Engineer: The target is an Acb2/Tad1 hairpin domain-containing protein from Microbacteriaceae, possibly just one domain of it: MAQNNETRFLTAQDGGKPTEEQLEAQRKIRDAVAEAGWLLEDLVAPSREQSLALTKLEEALMWAGKAIFKP

The starting design is an 85-residue minibinder: DEYDRRRALLRESHLLVKAARAHGLESDPEVARQKAEMLSARLAHIRAFYAQGGDMSHPEVRRRLAEFAGALERFKRLVLSRIAQ

Modelled complex:
Amino acid sequence: MAQNNETRFLTAQDGGKPTEEQLEAQRKIRDAVAEAGWLLEDLVAPSREQSLALTKLEEALMWAGKAIFKP
Amino acid sequence: DEYDRRRALLRESHLLVKAARAHGLESDPEVARQKAEMLSARLAHIRAFYAQGGDMSHPEVRRRLAEFAGALERFKRLVLSRIAQ
């Protein structure tokens, strides 16, 4: 059985561009996370716990991006 | 356009709170009062926005945004006045 040479060198870029729906979802989620981060900074005094909460928000955004663009 | 204006207002309100803090203005009673009013209006708008699925055409979302914008403008004028002395 011969390998399909057209597919063996495809990159993630070649496998699919983001749809407009995926890009809109990413934008909305990024904006919501930013709003939450601004609330944390505006309502909660600086502290180790506040910094950790901000870090967790950044991590949530990263994972949301992975979930949105999952093949 | 209303969504982009909303985002700009939210960002500006955050930057003004940071500026007031950096200039030591948060201990000023009038600054503290107007900050609280502005943050309350911001939260009310955010609550309405997400309760309506992010629909910027919804009357309640637009009304709460206008109220927030007004509170933000008053807070901004106060903070800039105190920075200028």

What does the site look like?

Analyst: It is mostly helical, with acidic Asp31, Glu35, Glu41 and Asp42 around hydrophobic Trp38 and Leu39, and Arg27 at one end. The binder faces it with helices 1 and 2. All structures and binding outcomes here are computed, not measured.

Engineer: Evaluate H14M: better binder, worse binder, or equivalent?

Analyst: A far worse binder, by prediction. The binder's His14, on helix 1, lies against target Trp38, Glu41 and Asp42 and hydrogen-bonds to both acids. Methionine cannot donate those bonds, which may be why the variant has no reliable docked position. The starting design remains the incumbent.

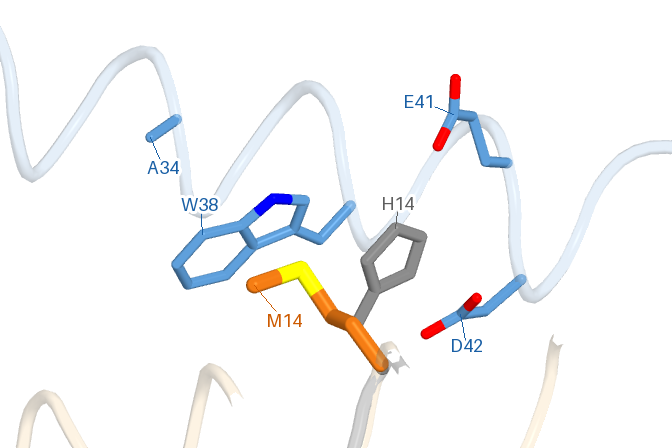
H14M laid onto the earlier pose, with the old side chain gray, the new one orange, and target Ala34, Trp38, Glu41 and Asp42 blue. Throughout, dashed lines are the polar contacts of just the one model drawn; some don't hold up in repeat predictions, and the text doesn't count them.

Engineer: I'm thinking about R7M. Worth it?

Analyst: Probably, yes. A gain in binding is predicted. On binder helix 1, Arg7 forms a salt bridge with target Asp31 but sits near the target's positive Arg27 and Arg30. Methionine rests against target Asp31 and Trp38 instead. Less repulsion and more packing plausibly outweigh the lost bridge. This variant becomes the incumbent.

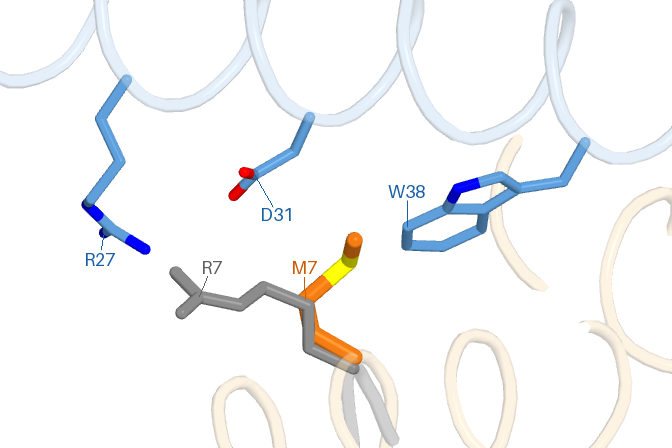
R7M with target Arg27, Asp31 and Trp38.

Engineer: With K35E, would the binder hold the target more firmly?

Analyst: No, less firmly in the prediction. Lys35, on binder helix 2, only grazes target Asp42, and glutamate finds no lasting contact. Binder Arg21 gains packing against Asp42, but binder Leu43 loses target Leu39. Another negative charge probably sits poorly beside this acidic patch, and Lys35 stays.

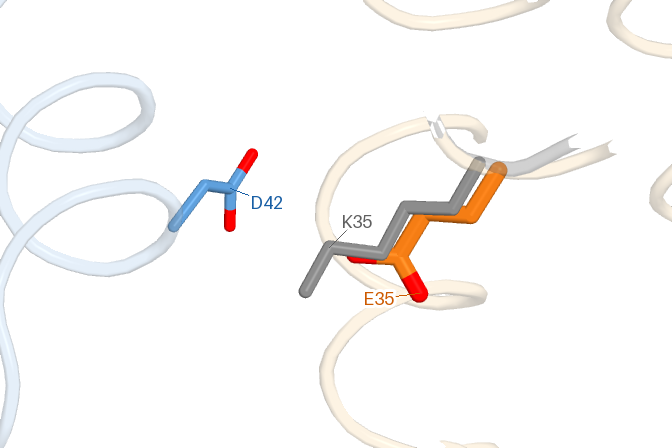
K35E with target Asp42.

Engineer: Is V17Y better, worse, or equivalent?

Analyst: Better, as modelled. Both valine and tyrosine at this helix 1 position lean on target Asp42, but the variant adds a contact between binder Leu39 and target Leu43. The larger ring may adjust how the helices sit, letting those leucines meet. The incumbent now carries R7M and V17Y.

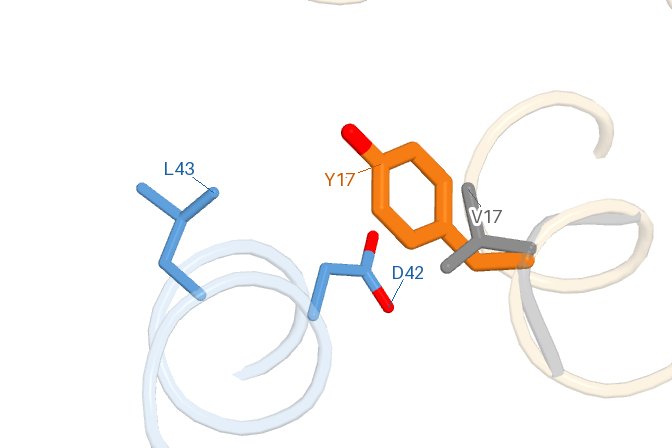
V17Y with target Asp42 and Leu43.

Engineer: Is R6G together with Y17R worth making?

Analyst: Probably not; binding is predicted to fall sharply. No dependable complex emerges. On binder helix 1, glycine removes Arg6's salt bridge to target Glu35 and may loosen the helix, while a flexible charged chain replaces the ring against target Asp42. Either substitution could be responsible, and neither is kept.

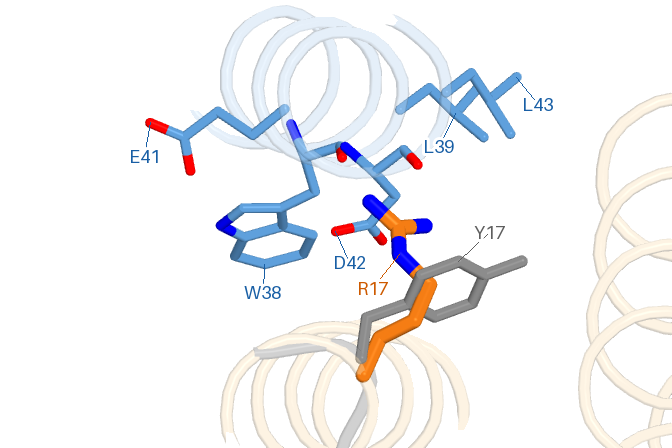
Y17R laid onto the earlier pose, with target Trp38, Leu39, Glu41, Asp42 and Leu43.

Engineer: Would H14I with Y17L give a firmer hold?

Analyst: No, a much weaker one is expected. The binder's placement becomes uncertain. Isoleucine cannot reproduce histidine's hydrogen bonds to target Glu41 and Asp42, and leucine puts another purely nonpolar group by those acids. That mismatch is a plausible cause, though the two effects cannot be separated. The incumbent stands.

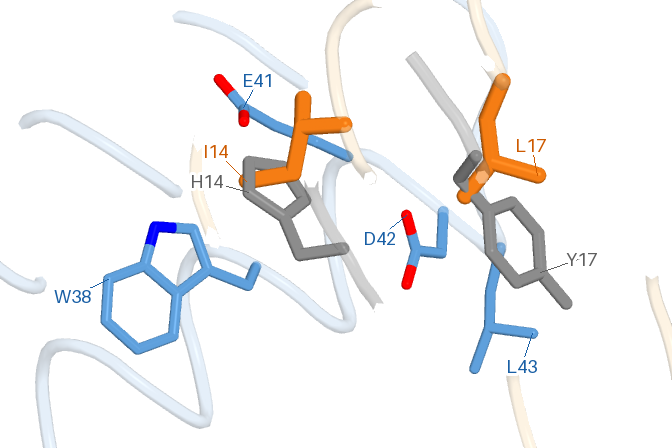
H14I and Y17L with target Trp38, Glu41, Asp42 and Leu43.

Engineer: Evaluate R42L with I46L: better, worse, or equivalent?

Analyst: Far worse, by prediction. On binder helix 2, Arg42's salt bridge to target Asp42 gives way to a leucine that just brushes target Leu39. Binder Leu46 settles against target Glu35, which isoleucine only skims. Meanwhile, binder His14 loses its packing against target Asp42, and binder Leu43 loses target Leu39. Those wider losses may matter, but neither substitution can be blamed alone. The pair is dropped.

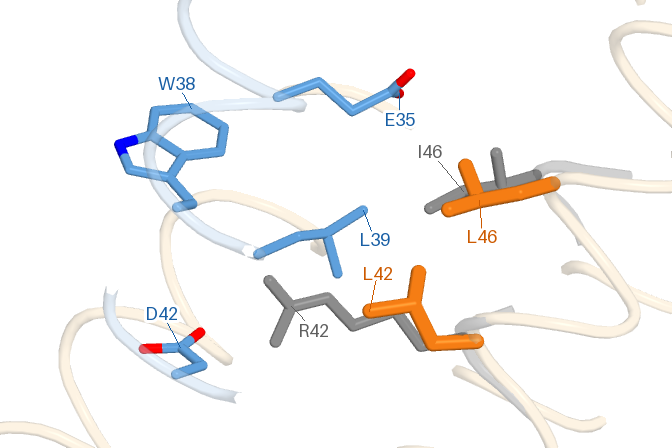
R42L and I46L with target Glu35, Trp38, Leu39 and Asp42.

Engineer: What about R42K? Worth it?

Analyst: Probably not; a large drop in binding is predicted. Lysine keeps the salt bridge to target Asp42, yet binder His14 again loses its packing against that residue. I infer that this position's effect on the neighbouring fit matters more than charge alone. The incumbent is unchanged.

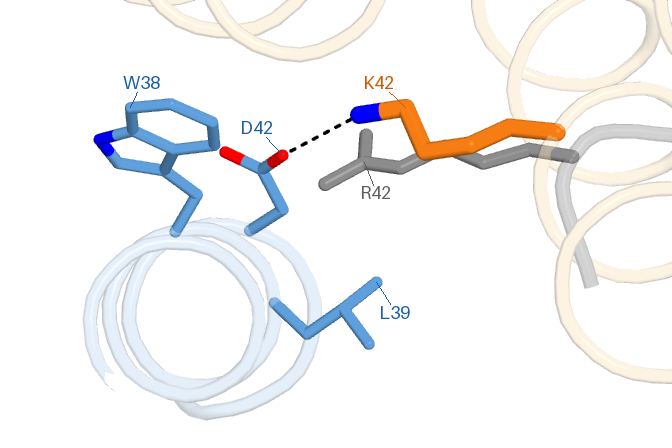
R42K with target Trp38, Leu39 and Asp42.

Engineer: Would L39E make the binder hold on more firmly?

Analyst: No, far less firmly, as computed. Binder Leu39, on helix 2, nestles against target Leu43, while glutamate hardly reaches it. Trading a hydrophobic contact for a negative charge near an acidic surface is the likely cost. The leucine stays.

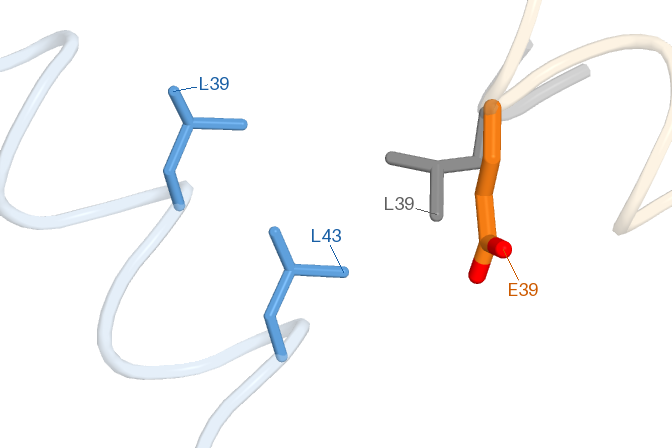
The binder's L39E with target Leu39 and Leu43.

Engineer: Does H14K come out better, worse, or equivalent?

Analyst: Far worse in the prediction. Lysine could in principle pair with target Glu41 or Asp42, but no credible bound arrangement appears. Positive charge seems a poor substitute for a compact ring that bonds to both acids while touching target Trp38. The incumbent keeps His14.

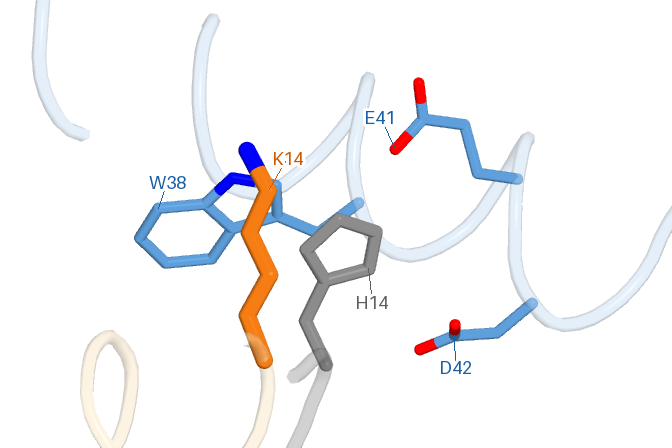
H14K with target Trp38, Glu41 and Asp42.

Engineer: I'm considering Y17V with Y50R. Worth it?

Analyst: Probably not; binding is predicted to fall. Valine still meets target Asp42, but binder Leu39 parts from target Leu43. On binder helix 2, Tyr50 lies against target Glu35 and hydrogen-bonds to it, whereas arginine makes only glancing contact. Y17V undoes an earlier gain, so the share due to Y50R is unclear. Both tyrosines stay.

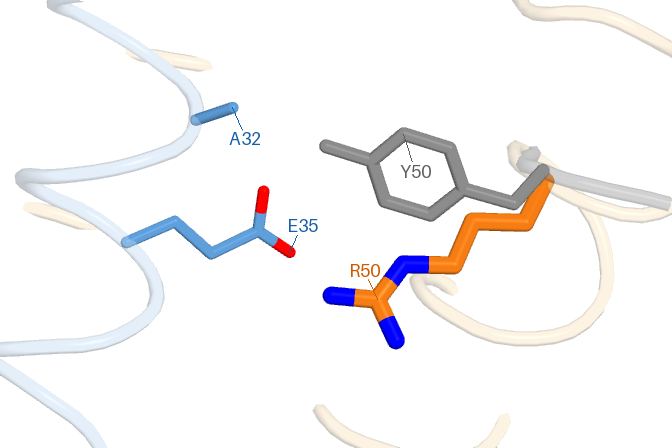
Y50R with target Ala32 and Glu35.

Engineer: Would H14M give a firmer hold on the present incumbent, with Met7 and Tyr17 in place?

Analyst: No, a far weaker one is predicted. Again the binder has no trustworthy placement. The added packing elsewhere apparently cannot make up for histidine's hydrogen bonds to target Glu41 and Asp42. The incumbent stands.

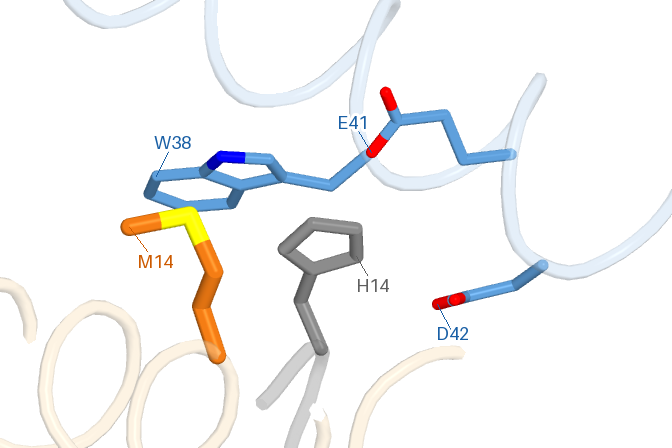
H14M with target Trp38, Glu41 and Asp42.

Engineer: Evaluate R6W: better, worse, or equivalent?

Analyst: Far worse, as modelled. Binder Arg6 pairs with target Glu35, and with bulky, neutral tryptophan there is no convincing complex. This substitution comes alone, so it shows that the position matters, whether through lost charge, added bulk or both. Arg6 is retained.

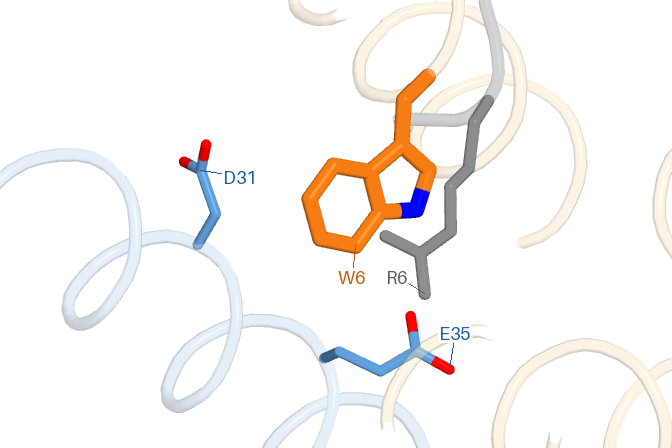
R6W with target Asp31 and Glu35.

Engineer: Is H14L worth making?

Analyst: Probably not; expected binding falls steeply. Leucine is near histidine in size and might suit target Trp38, but it offers no hydrogen bonds to target Glu41 or Asp42, and the docking is unresolved. Filling the space appears insufficient, so the incumbent stays.

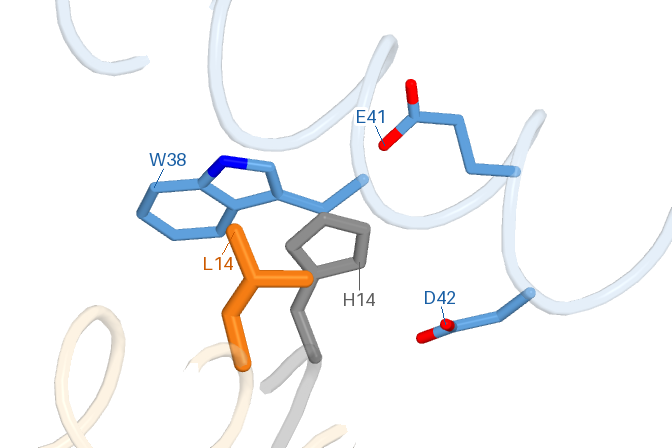
H14L with target Trp38, Glu41 and Asp42.

Engineer: With L10S and R42L together, would the binder hold more firmly?

Analyst: Yes, more firmly, by prediction. On binder helix 1, Leu10 rests against target Glu35 and Trp38. Serine keeps the Trp38 contact and hydrogen-bonds to Glu35, while binder Tyr50 loses its bond and packing there. Binder Leu42 gives up the salt bridge to target Asp42 and only skims target Glu35 and Leu39, but binder Lys35 gains a hydrogen bond to Asp42's backbone.

A small hydroxyl may suit Glu35 better than leucine does. Binder His14 also keeps its packing against Asp42, unlike in the other variants at binder position 42, which may explain why losing the arginine is tolerated here. Neither substitution earns the credit alone, and both enter the incumbent.

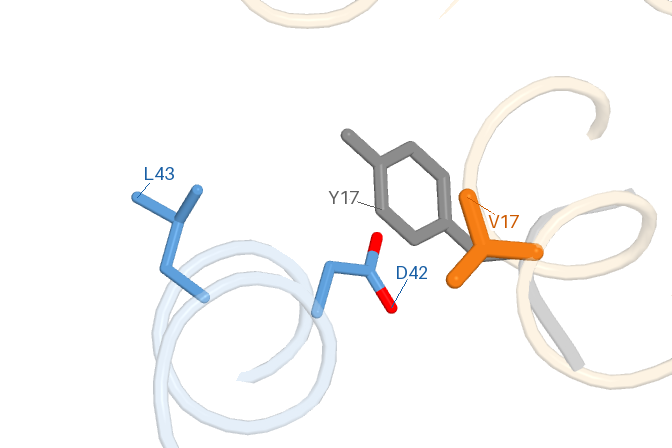
Y17V with target Asp42 and Leu43.

Engineer: Before moving on, one variant belongs ahead of that pair: Y17V with Y50V, made on the incumbent carrying only R7M and V17Y. Is it better, worse, or equivalent?

Analyst: Worse, by prediction. Binder Val17 still touches target Asp42, but binder Leu39 again loses target Leu43. Binder Val50, short and without a hydroxyl, makes no stable contact where tyrosine bonds to target Glu35. Both losses may contribute, and neither substitution is kept. L10S and R42L therefore build on that same incumbent, and they are the pair carried forward.

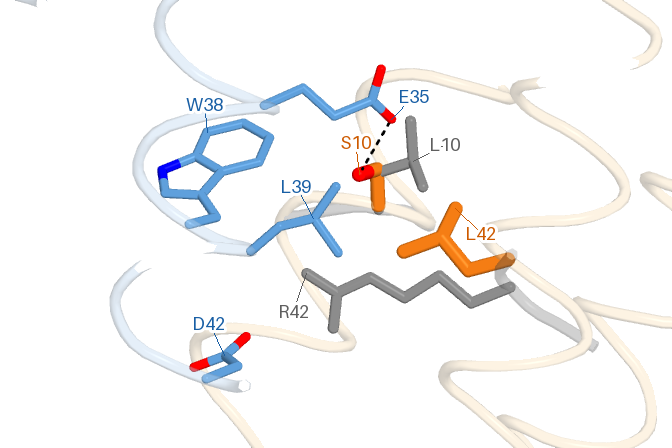
L10S and R42L with target Glu35, Trp38, Leu39 and Asp42.

Engineer: I'm thinking about Y3W on that new incumbent. Worth it?

Analyst: Probably not; binding is predicted to fall. Tyr3, near the start of binder helix 1, lies against target Arg27 and hydrogen-bonds to target Asp31. Tryptophan keeps that bond but shifts its packing to target Lys28 and Asp31, and binder Asp4 ends up close to Asp31. Repulsion between those acids may contribute. Tyr3 stays.

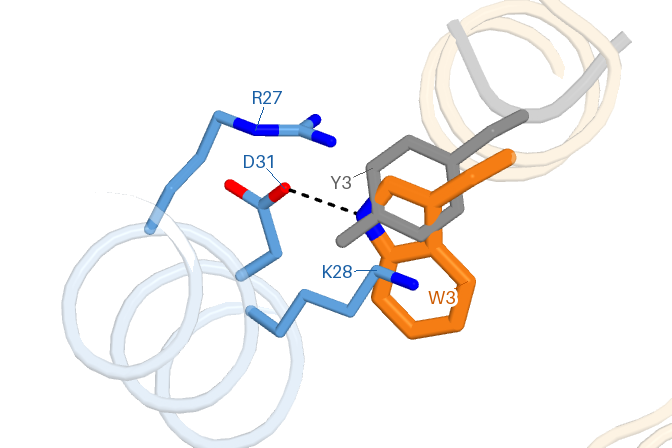
Y3W with target Arg27, Lys28 and Asp31.

Engineer: Which design is best overall?

Analyst: The one carrying R7M, L10S, V17Y and R42L. It is predicted to bind far better than the start, with a confidently modelled interface: DEYDRRMALSRESHLLYKAARAHGLESDPEVARQKAEMLSALLAHIRAFYAQGGDMSHPEVRRRLAEFAGALERFKRLVLSRIAQ

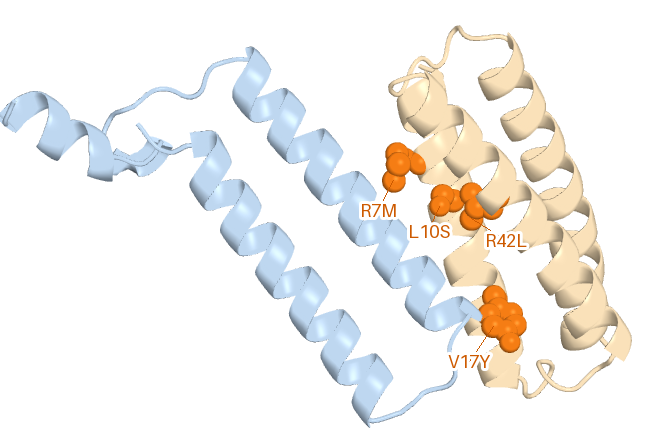
The whole final complex, with the target pale blue, the binder pale orange, and side chains that differ from the start as orange spheres.

Engineer: What does this target want from a binder?

Analyst: The predictions favor hydrogen-bond donors for its acids and close packing around its Trp38. On binder helix 1, that means histidine at 14 for target Glu41 and Asp42, arginine at 6 for target Glu35, and uncharged methionine at 7 against target Trp38. Tyrosines suit positions 3 and 17, against target Arg27 and Asp42 respectively. Serine at 10 is favored in combination with leucine at 42.

On helix 2, they favor binder Lys35 at the backbone of target Asp42, and a hydrophobic patch where binder Leu39 meets target Leu43 and binder Leu43 meets target Leu39. They argue against replacing binder His14 or Arg6, disturbing His14's fit from nearby, enlarging Tyr3 to tryptophan, or putting glutamate at binder positions 35 or 39.